# Nanobody design against a head-tail connector protein

The target was the head-tail connector protein of Pectinatus frisingensis, or possibly one domain of it: MSVTLDEAKLYLRVDSTVEDDLINNLIAASESYLKDAVTDYDVNISNDNFAAKAKIAQLTIITEMYENRNSTQDGAKDYGYVIRTLITQMQYWSSS

The starting binder was this nanobody, numbered sequentially along its chain: EVQLQESGGGLVQAGGSLRLSCAASGSSLSDYIFGWYRQAPGKQREVVAVIFSNGKAYYVDSVKGRFTISRDNAKNTVYLQMNSLKPEDTAVYYCNVVSLSNPGYSEWGKGTLVTVSS

Backbone model:
């Protein structure tokens, strides 16, 4: 259920292969971040609504890392309110 | 311009440990994201771990809790500490660097073989 290179490139509006290595590193970093931030991610990812939120969240994190790449000294710190809201919704998924 | 040299691979028994090193020359680490990747025979190269310039590290699930990526900016070197090794970890391990300020720039090392015997 991870974001693919092609999906990330489409979302970032990148149409060449020149940045493929960077984007692959961001995909790996964002996936790790989400799995650490959301309890039971692997159990819940089979649910279509959870998976849709997880993909949007991962693409949003990748975009933040990509757009702030010159200032990403702290990596994926202090994401915006939208990302935090998506993570919260995923965190409470199985209890509702 | 950046030259990468991996070292530390070898043969180890299951449950053992190895520490891989990736020495970079030609530029400071402060501009770069480093990654460790691996490729097992007959499989595609896969991510193992990624470390950002500020030291923030990210891991694939299969190695979390067993592997630790770290960087020493003074030595321009990135490490992968591999503990509790399994036969499934057998692969050629590659160091990768990508520039944050020049996203089209990346380099790969030549790889170091890790073999984990049962």
């Amino acid at each position: 259920m991870s974001v693919t290179l092609d999906e990330a490139k489409l979302y970032l509006r990148v149409d060449s292969t020149v940045e493929d290595d960077l984007i692959n590193n961001l995909i790996a970093a964002s996936e790790s971040y989400l799995k650490d931030a959301v309890t039971d991610y692997d159990v819940n990812i089979s649910n279509d609504n959870f998976a849709a939120k997880a993909k949007i969240a991962q693409l949003t994190i990748i975009t933040e890392m990509y757009e702030n790449r010159n200032s990403t000294q702290d990596g994926a710190k202090d994401y915006g309110y939208v990302i935090r809201t998506l993570i919260t919704q995923m965190q409470y998924w199985s209890s509702s | 311009e950046v030259q990468l040299q991996e070292s530390g691979g070898g043969l180890v028994q299951a449950g053992g440990s190895l520490r891989l090193s990736c020495a970079a020359s030609g530029s400071s680490l402060s501009d770069y994201i480093f990654g460790w990747y691996r490729q097992a025979p007959g499989k595609q190269r896969e991510v193992v771990a990624v470390i950002f310039s500020n030291g923030k590290a990210y891991y694939v699930d299969s190695v979390k809790g067993r592997f630790t990526i770290s960087r020493d900016n003074a030595k321009n070197t990135v490490y992968l500490q591999m503990n509790s090794l399994k036969p499934e970890d057998t692969a050629v391990y590659y160091c990768n660097v990508v520039s944050l300020s020049n996203p089209g720039y990346s380099e790969w090392g030549k790889g170091t073989l890790v073999t984990v015997s049962s």

All structures and binding effects described here were predicted by computation, and none was measured experimentally.

## CDR3 and the target's Val18 to Asn25

The first mutant, G104L, was expected to hurt binding. The binder's Gly104, in CDR3, had only grazed the target's Val18 and Glu19, and with leucine there the complex could not be modelled reliably. The loop may have needed glycine's small size or backbone freedom. The starting design remained the incumbent, the best design so far.

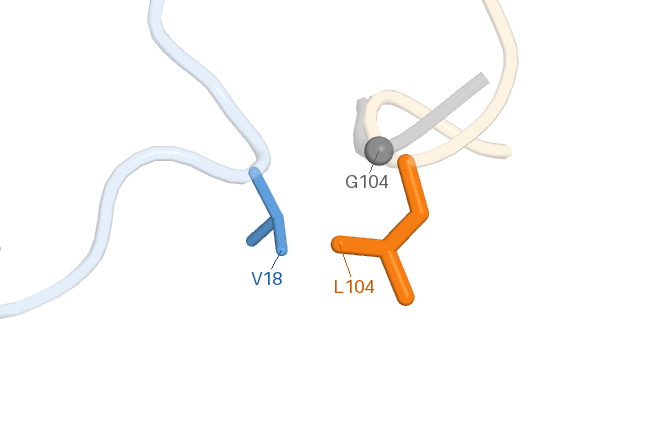
G104L beside the target's Val18, with the old side chain in gray, the new one in orange and target residues in blue. These views use one predicted model apiece and draw its polar contacts as dashes; some don't hold up in repeat predictions, and the text doesn't count them.

With P103L, predicted affinity fell sharply. The binder's Pro103 had rested against the target's Glu19, Leu22 and Arg69, whereas the mutant had no dependable placement. Leucine is also nonpolar, but it lacks the ring that restrains the backbone, so proline probably contributed shape as well as surface.

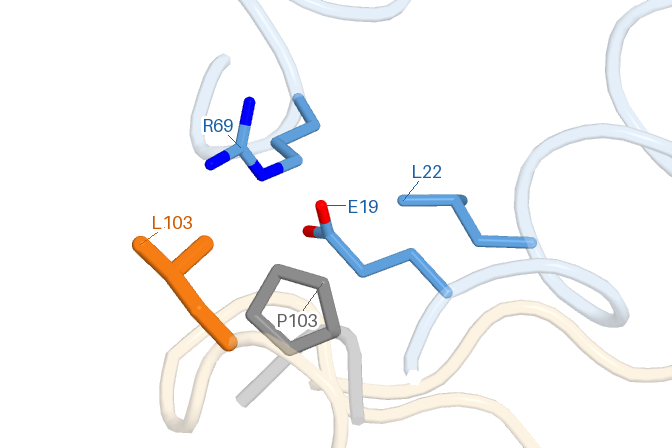
P103L with the target's Glu19, Leu22 and Arg69.

N96R was also expected to hurt badly. Asn96, at the base of the binder's CDR3, had formed a hydrogen bond with the target's Asn25. Arginine can donate hydrogen bonds too, but it was probably too long for this site, and no trustworthy complex emerged.

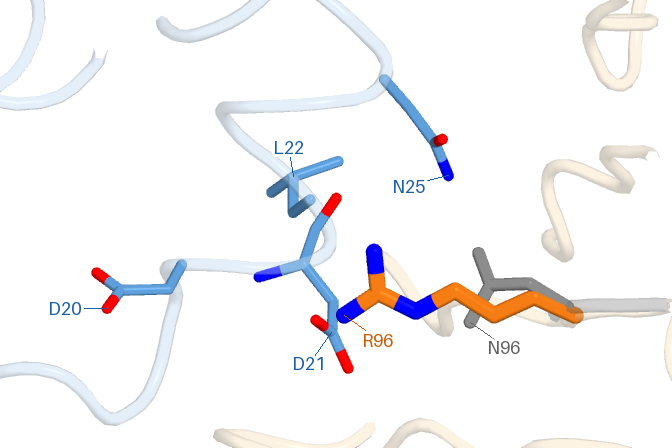
N96R, overlaid on the earlier design's pose, near the target's Asp20, Asp21, Leu22 and Asn25.

## CDR2 and its neighbours along the target's helix

Predicted affinity rose with F52M/S101G, which became the incumbent. In CDR2, Phe52 had lain against the target's Leu26, Ala29 and Gly75, while Met52 only brushed Leu26. In CDR3, Ser101 had grazed the target's Asn70, and Gly101 made no lasting contact. The binder's Asn54 also lost its hydrogen bond to the backbone of the target's Asp74. These losses did not explain the gain, and neither mutation could be credited alone.

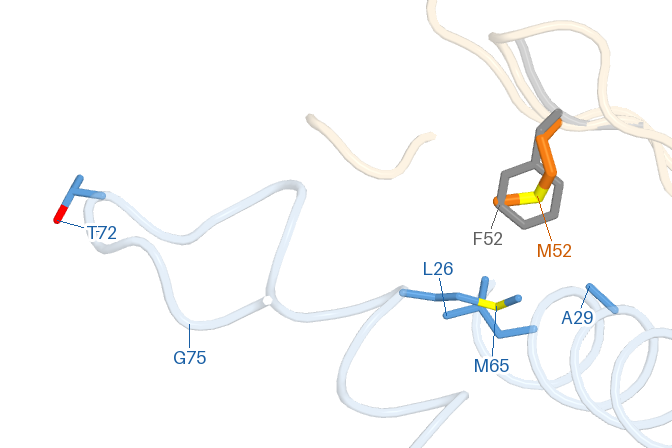
F52M among the target's Leu26, Ala29, Met65, Thr72 and Gly75.

S53V/Y58S brought a steep fall in predicted affinity. Within CDR2, Ser53 had made no persistent contact, but Tyr58 had covered the target's Ala29, Ser32 and Tyr33. The mutant could not be placed with confidence. Losing the broad aromatic ring was a plausible cause, although Val53 may have contributed.

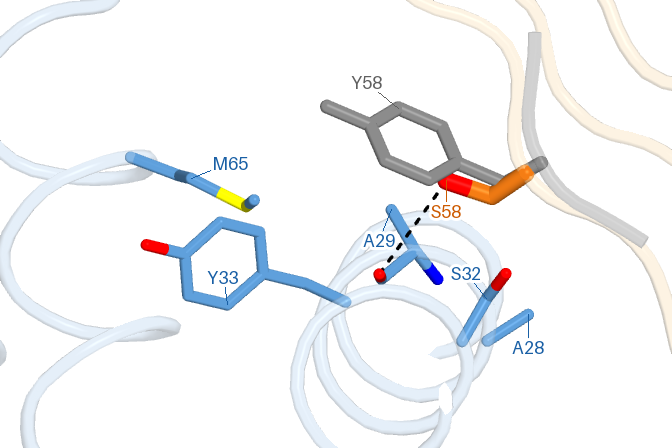
Y58S facing the target's Ala29, Ser32 and Tyr33.

The mutant S53N/N96L was expected to do considerable harm, and its binding mode was uncertain. Leucine is close to asparagine in size, but its side chain cannot make the hydrogen bond that the binder's Asn96 had made with the target's Asn25. That cost could not be separated from the effect of enlarging position 53.

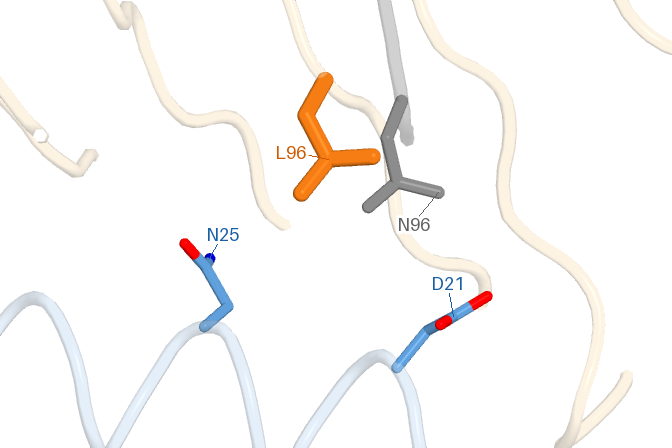
N96L near the target's Asp21 and Asn25.

S53M alone lowered predicted affinity greatly. No reliable complex was found, even though the binder's Ser53 had no stable contact to lose. A larger side chain may have crowded the surrounding loops. This also meant that position 53 could have accounted for some of the damage in the two preceding mutants.

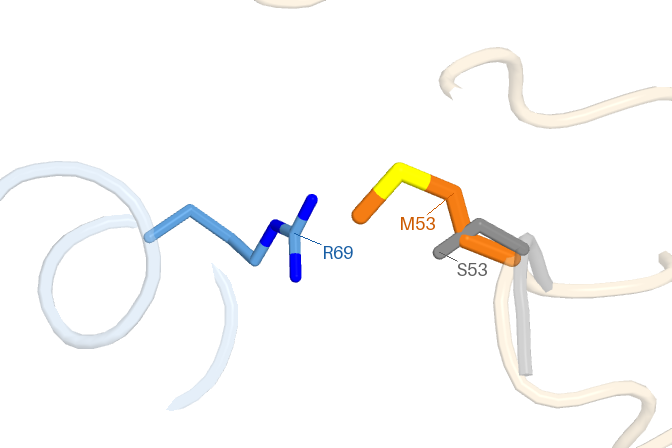
S53M, overlaid on the earlier design's pose, with the target's Arg69.

## Around the target's Leu22, Asn25 and Tyr33

V98S was expected to help, and it was carried forward. In CDR3, Val98 had pressed against the target's Asp21, Leu22 and Asn25. Ser98 gave up the Asp21 contact, stayed against Leu22 and formed a hydrogen bond with Asn25, while the binder's Leu100 gained contact with the target's Tyr66. A small hydroxyl group apparently suited the neighbouring amide better than a nonpolar branch did.

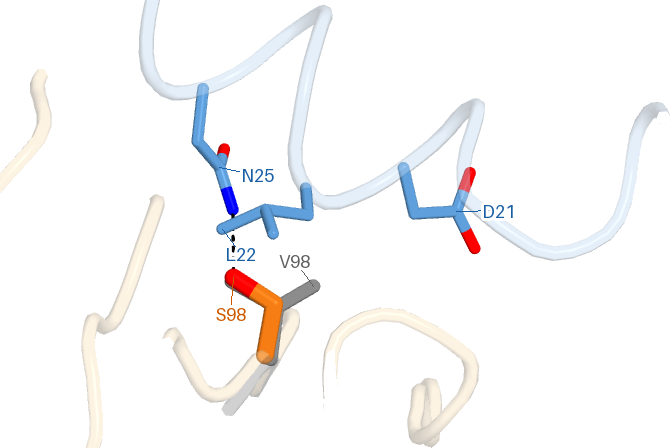
V98S with the target's Asp21, Leu22 and Asn25.

N102S left predicted affinity essentially unchanged, so the incumbent stayed. Neither asparagine nor serine at this CDR3 position engaged the target consistently, which fitted a neutral exchange of small polar residues.

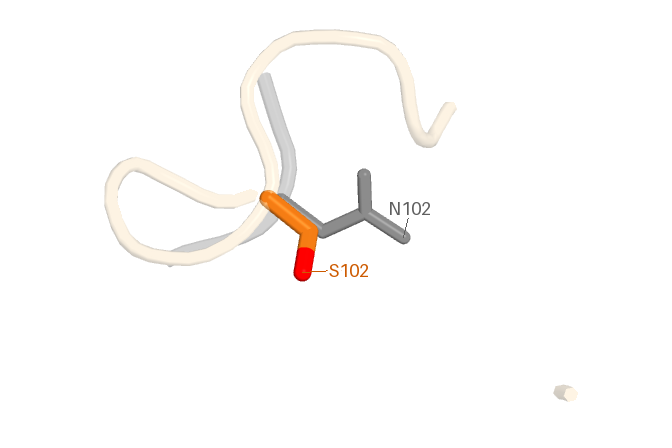
N102S, with no target residue close enough to be drawn.

Y58F was expected neither to help nor to hurt, and it was not adopted. The binder's Phe58 covered the target's Ala29, Ser32 and Tyr33 just as Tyr58 had. Since the two differ only by a hydroxyl group, the ring seemed to be the useful part.

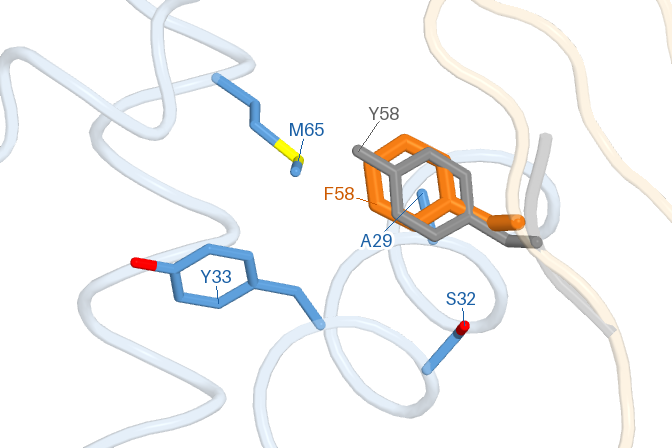
Y58F against the target's Ala29, Ser32, Tyr33 and Met65.

## CDR3 and CDR1 between the target's Asp21 and Leu26

Predicted affinity dropped heavily with S98I/G101S/S106D, and the complex was not modelled convincingly. Isoleucine removed the hydroxyl that the binder's Ser98 had offered the target's Asn25. Position 101, where glycine had lightly touched the target's Arg69, returned to serine. The binder's Ser106 had nestled against the target's Asp21 and hydrogen-bonded to it, so aspartate there risked charge repulsion. The individual effects could not be separated.

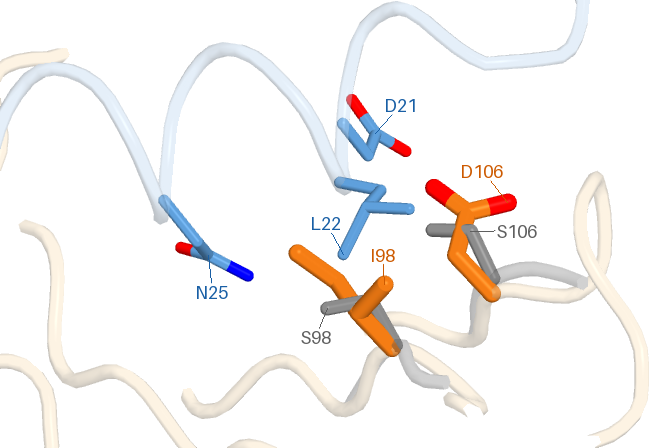
S98I and S106D, overlaid on the earlier design's pose, near the target's Asp21, Leu22 and Asn25.

S98I by itself was enough for a large fall in predicted affinity. The binder's Ser98 had touched the target's Leu22 and bonded to Asn25, but the isoleucine mutant had no credible placement. Valine had been accommodated earlier, so loss of the hydrogen bond was unlikely to be the whole reason. The order of serine, then valine, then isoleucine suggested that space was tight too.

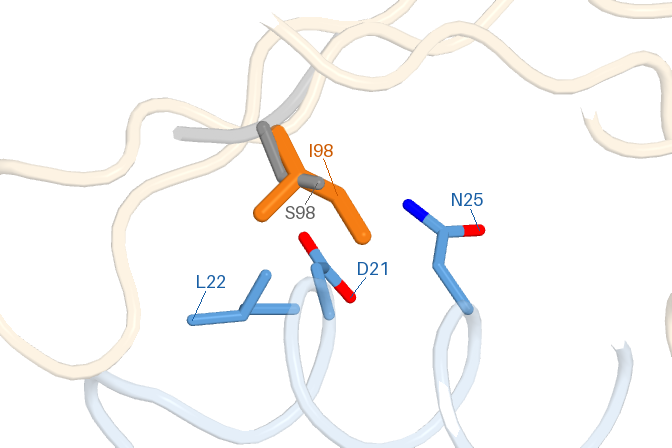
S98I, overlaid on the earlier design's pose, beside the target's Asp21, Leu22 and Asn25.

I33L/S99G/L100P was expected to hurt severely. Ile33 in CDR1 had leaned on the target's Asn25. In CDR3, Ser99 had skimmed the target's Leu22, and Leu100 had lain against Leu22, Tyr66 and Arg69. The mutant's position on the target was unresolved. Adjacent glycine and proline could have reshaped the loop while removing leucine's nonpolar reach, though the CDR1 mutation may also have mattered.

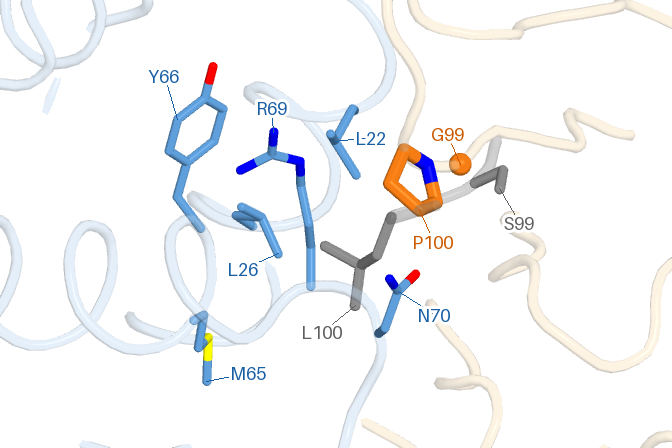
L100P and S99G near the target's Leu22, Leu26, Tyr66 and Arg69.

For M52F/P103M/S106R, predicted affinity fell far below the incumbent's, and no reliable binding mode appeared. The binder's Met52 had contacted the target's Leu26, Pro103 had met Glu19, Leu22 and Arg69, and Ser106 had bonded to Asp21. Phenylalanine had been accommodated in the starting design, making the other mutations likelier causes. Losing proline echoed P103L, and any attraction between arginine and the target's Asp21 did not rescue the combination.

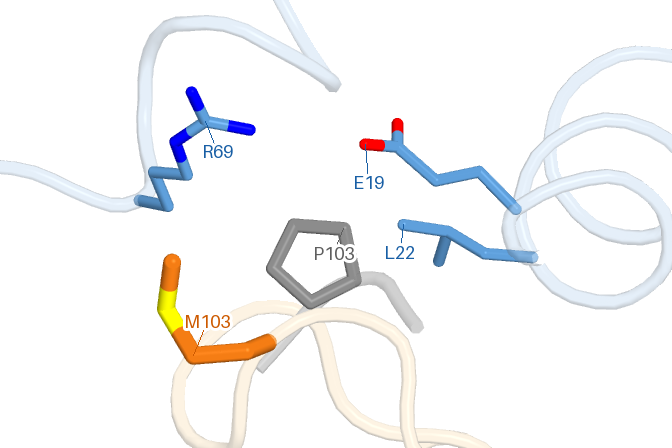
P103M, overlaid on the earlier design's pose, with the target's Glu19, Leu22 and Arg69.

S28I/I33V/S53G raised predicted affinity and became the incumbent. In CDR1, position 28 made no regular target contact before or after, while Val33 kept isoleucine's contact with the target's Asn25. Gly53 in CDR2, like the serine it replaced, had no lasting contact. Elsewhere, the binder's Leu100 gained contact with the target's Leu26. Smaller residues at 33 and 53 may have let the loops settle more closely, but no mutation was tested alone.

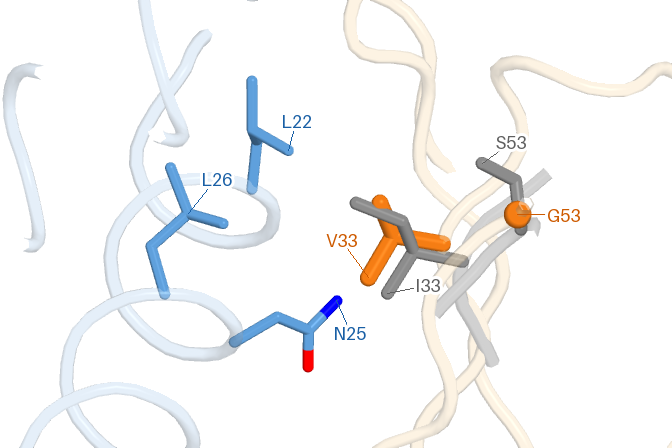
I33V and S53G with the target's Leu22, Asn25 and Leu26.

## The target's Ser32 and Asp21 regions

Y58V/Y59R was expected to hurt substantially. In CDR2, Tyr58 had spanned the target's Ala29, Ser32 and Tyr33, whereas Val58 only just reached Ser32. Arg59 preserved Tyr59's hydrogen bond to the target's Ser32, as this came from the binder's backbone. The binder's Pro103 regained contact with the target's Arg69, which did not compensate. The missing ring at 58 was the likeliest cause, although it was not isolated.

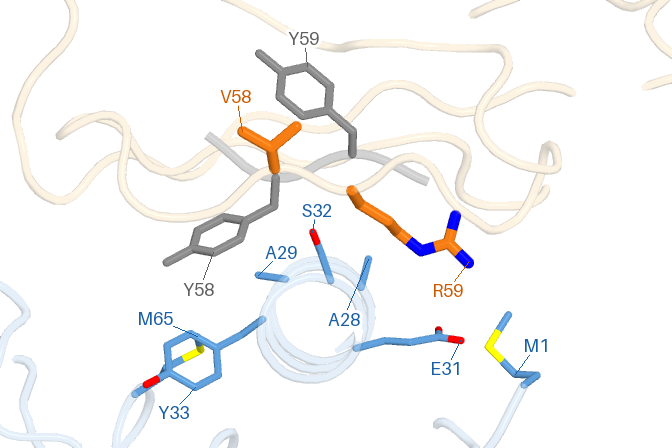
Y58V and Y59R near the target's Ala29, Glu31, Ser32 and Tyr33.

A large loss of predicted affinity followed V33W/Y58I/Y59T, which could not be positioned reliably. Tryptophan added much bulk where the binder's Val33 had met the target's Asn25. Isoleucine removed the ring that had covered the target's Ala29, Ser32 and Tyr33, while threonine could in principle still have made the backbone bond to Ser32. Crowding and lost aromatic contact were both plausible explanations.

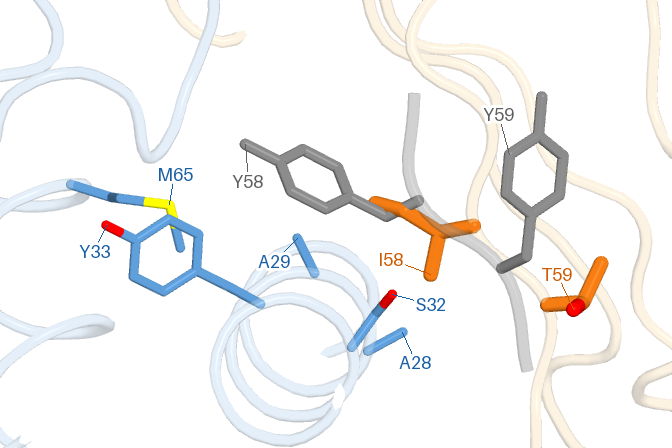
Y58I and Y59T facing the target's Ala29, Ser32 and Tyr33.

With S106E, predicted affinity fell steeply. The binder's Ser106 had touched and hydrogen-bonded to the target's Asp21. Glu106 lay against the target's Glu19 and Asp21 and bonded to the backbone of Asp21 and Leu22, but it brought negative charge close to Asp21. The binder's Leu100 also lost the target's Leu26, and Pro103 lost Leu22. Repulsion and disturbed nonpolar packing probably outweighed the new contacts.

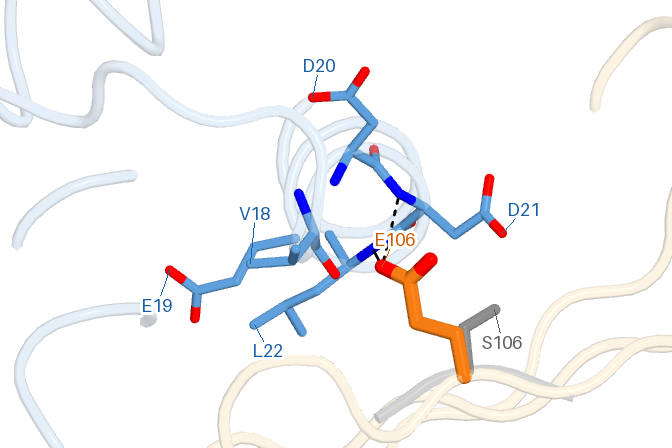
S106E beside the target's Glu19, Asp21 and Leu22.

N96T/S106D was expected to hurt greatly, and it gave no dependable complex. Threonine may have been too short to reproduce the hydrogen bond from the binder's Asn96 to the target's Asn25. Aspartate replaced Ser106, a hydrogen-bond partner of the target's Asp21, with a like charge. Either mutation could have been responsible.

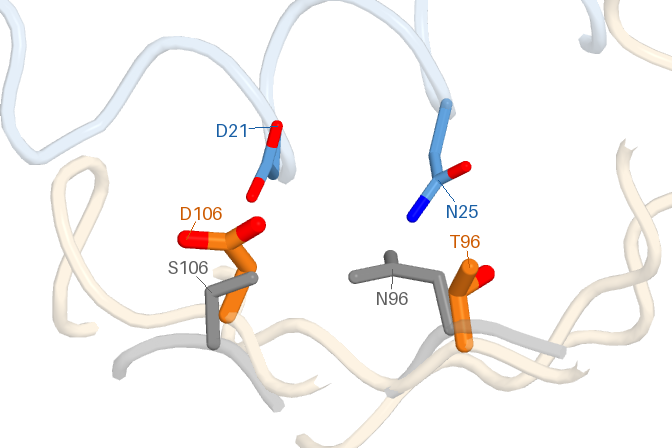
S106D and N96T, overlaid on the earlier design's pose, near the target's Asp21 and Asn25.

## What the target asks of a binder

The best design carried S28I/I33V/F52M/S53G/V98S/S101G. Its interface was modelled with confidence, and its predicted affinity was far above that of the starting design.

Its sequence was: EVQLQESGGGLVQAGGSLRLSCAASGSILSDYVFGWYRQAPGKQREVVAVIMGNGKAYYVDSVKGRFTISRDNAKNTVYLQMNSLKPEDTAVYYCNVSSLGNPGYSEWGKGTLVTVSS

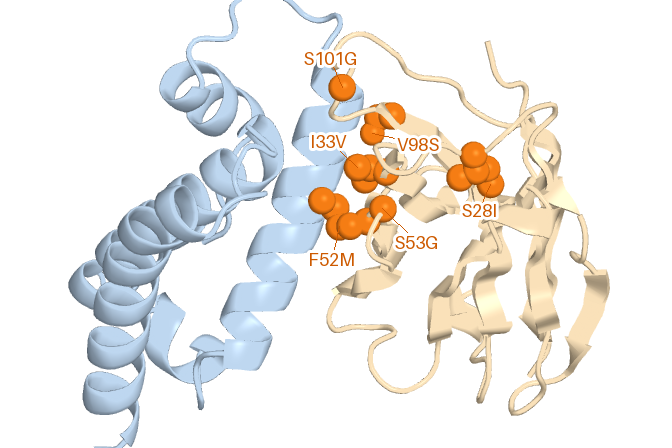
The final complex, with the target in pale blue, the binder in pale orange and side chains that differ from the start as orange spheres.

The predictions favored compact polar partners for the target's Asn25, which hydrogen-bonded to the binder's Tyr37, Asn96 and Ser98 and was flanked by Val33 and Val50. The target's Asp21 was suited by neutral donors, the binder's Ser106 and Trp108. The binder's Met52, Leu100 and Pro103 supplied nonpolar cover for the target's Leu22 and Leu26.

Farther along the helix, the models favored an aromatic ring at binder position 58, either tyrosine or phenylalanine, over the target's Ala29, Ser32 and Tyr33. The backbone of the binder's Tyr59 bonded to Ser32. In the framework, Val47 met the target's Ala28, and Asp61 and Lys64 formed salt bridges with the target's Lys35 and Asp36, although none of these was varied.

The predictions argued against extra bulk at binder positions 53, 96, 98 and 104, against replacing Pro103, and against negative charge at 106. Removing the ring at 58 also looked costly, though it was only tried alongside other mutations. Overall, they favored small, well-placed side chains around the target's Asn25, with nonpolar contact on either side.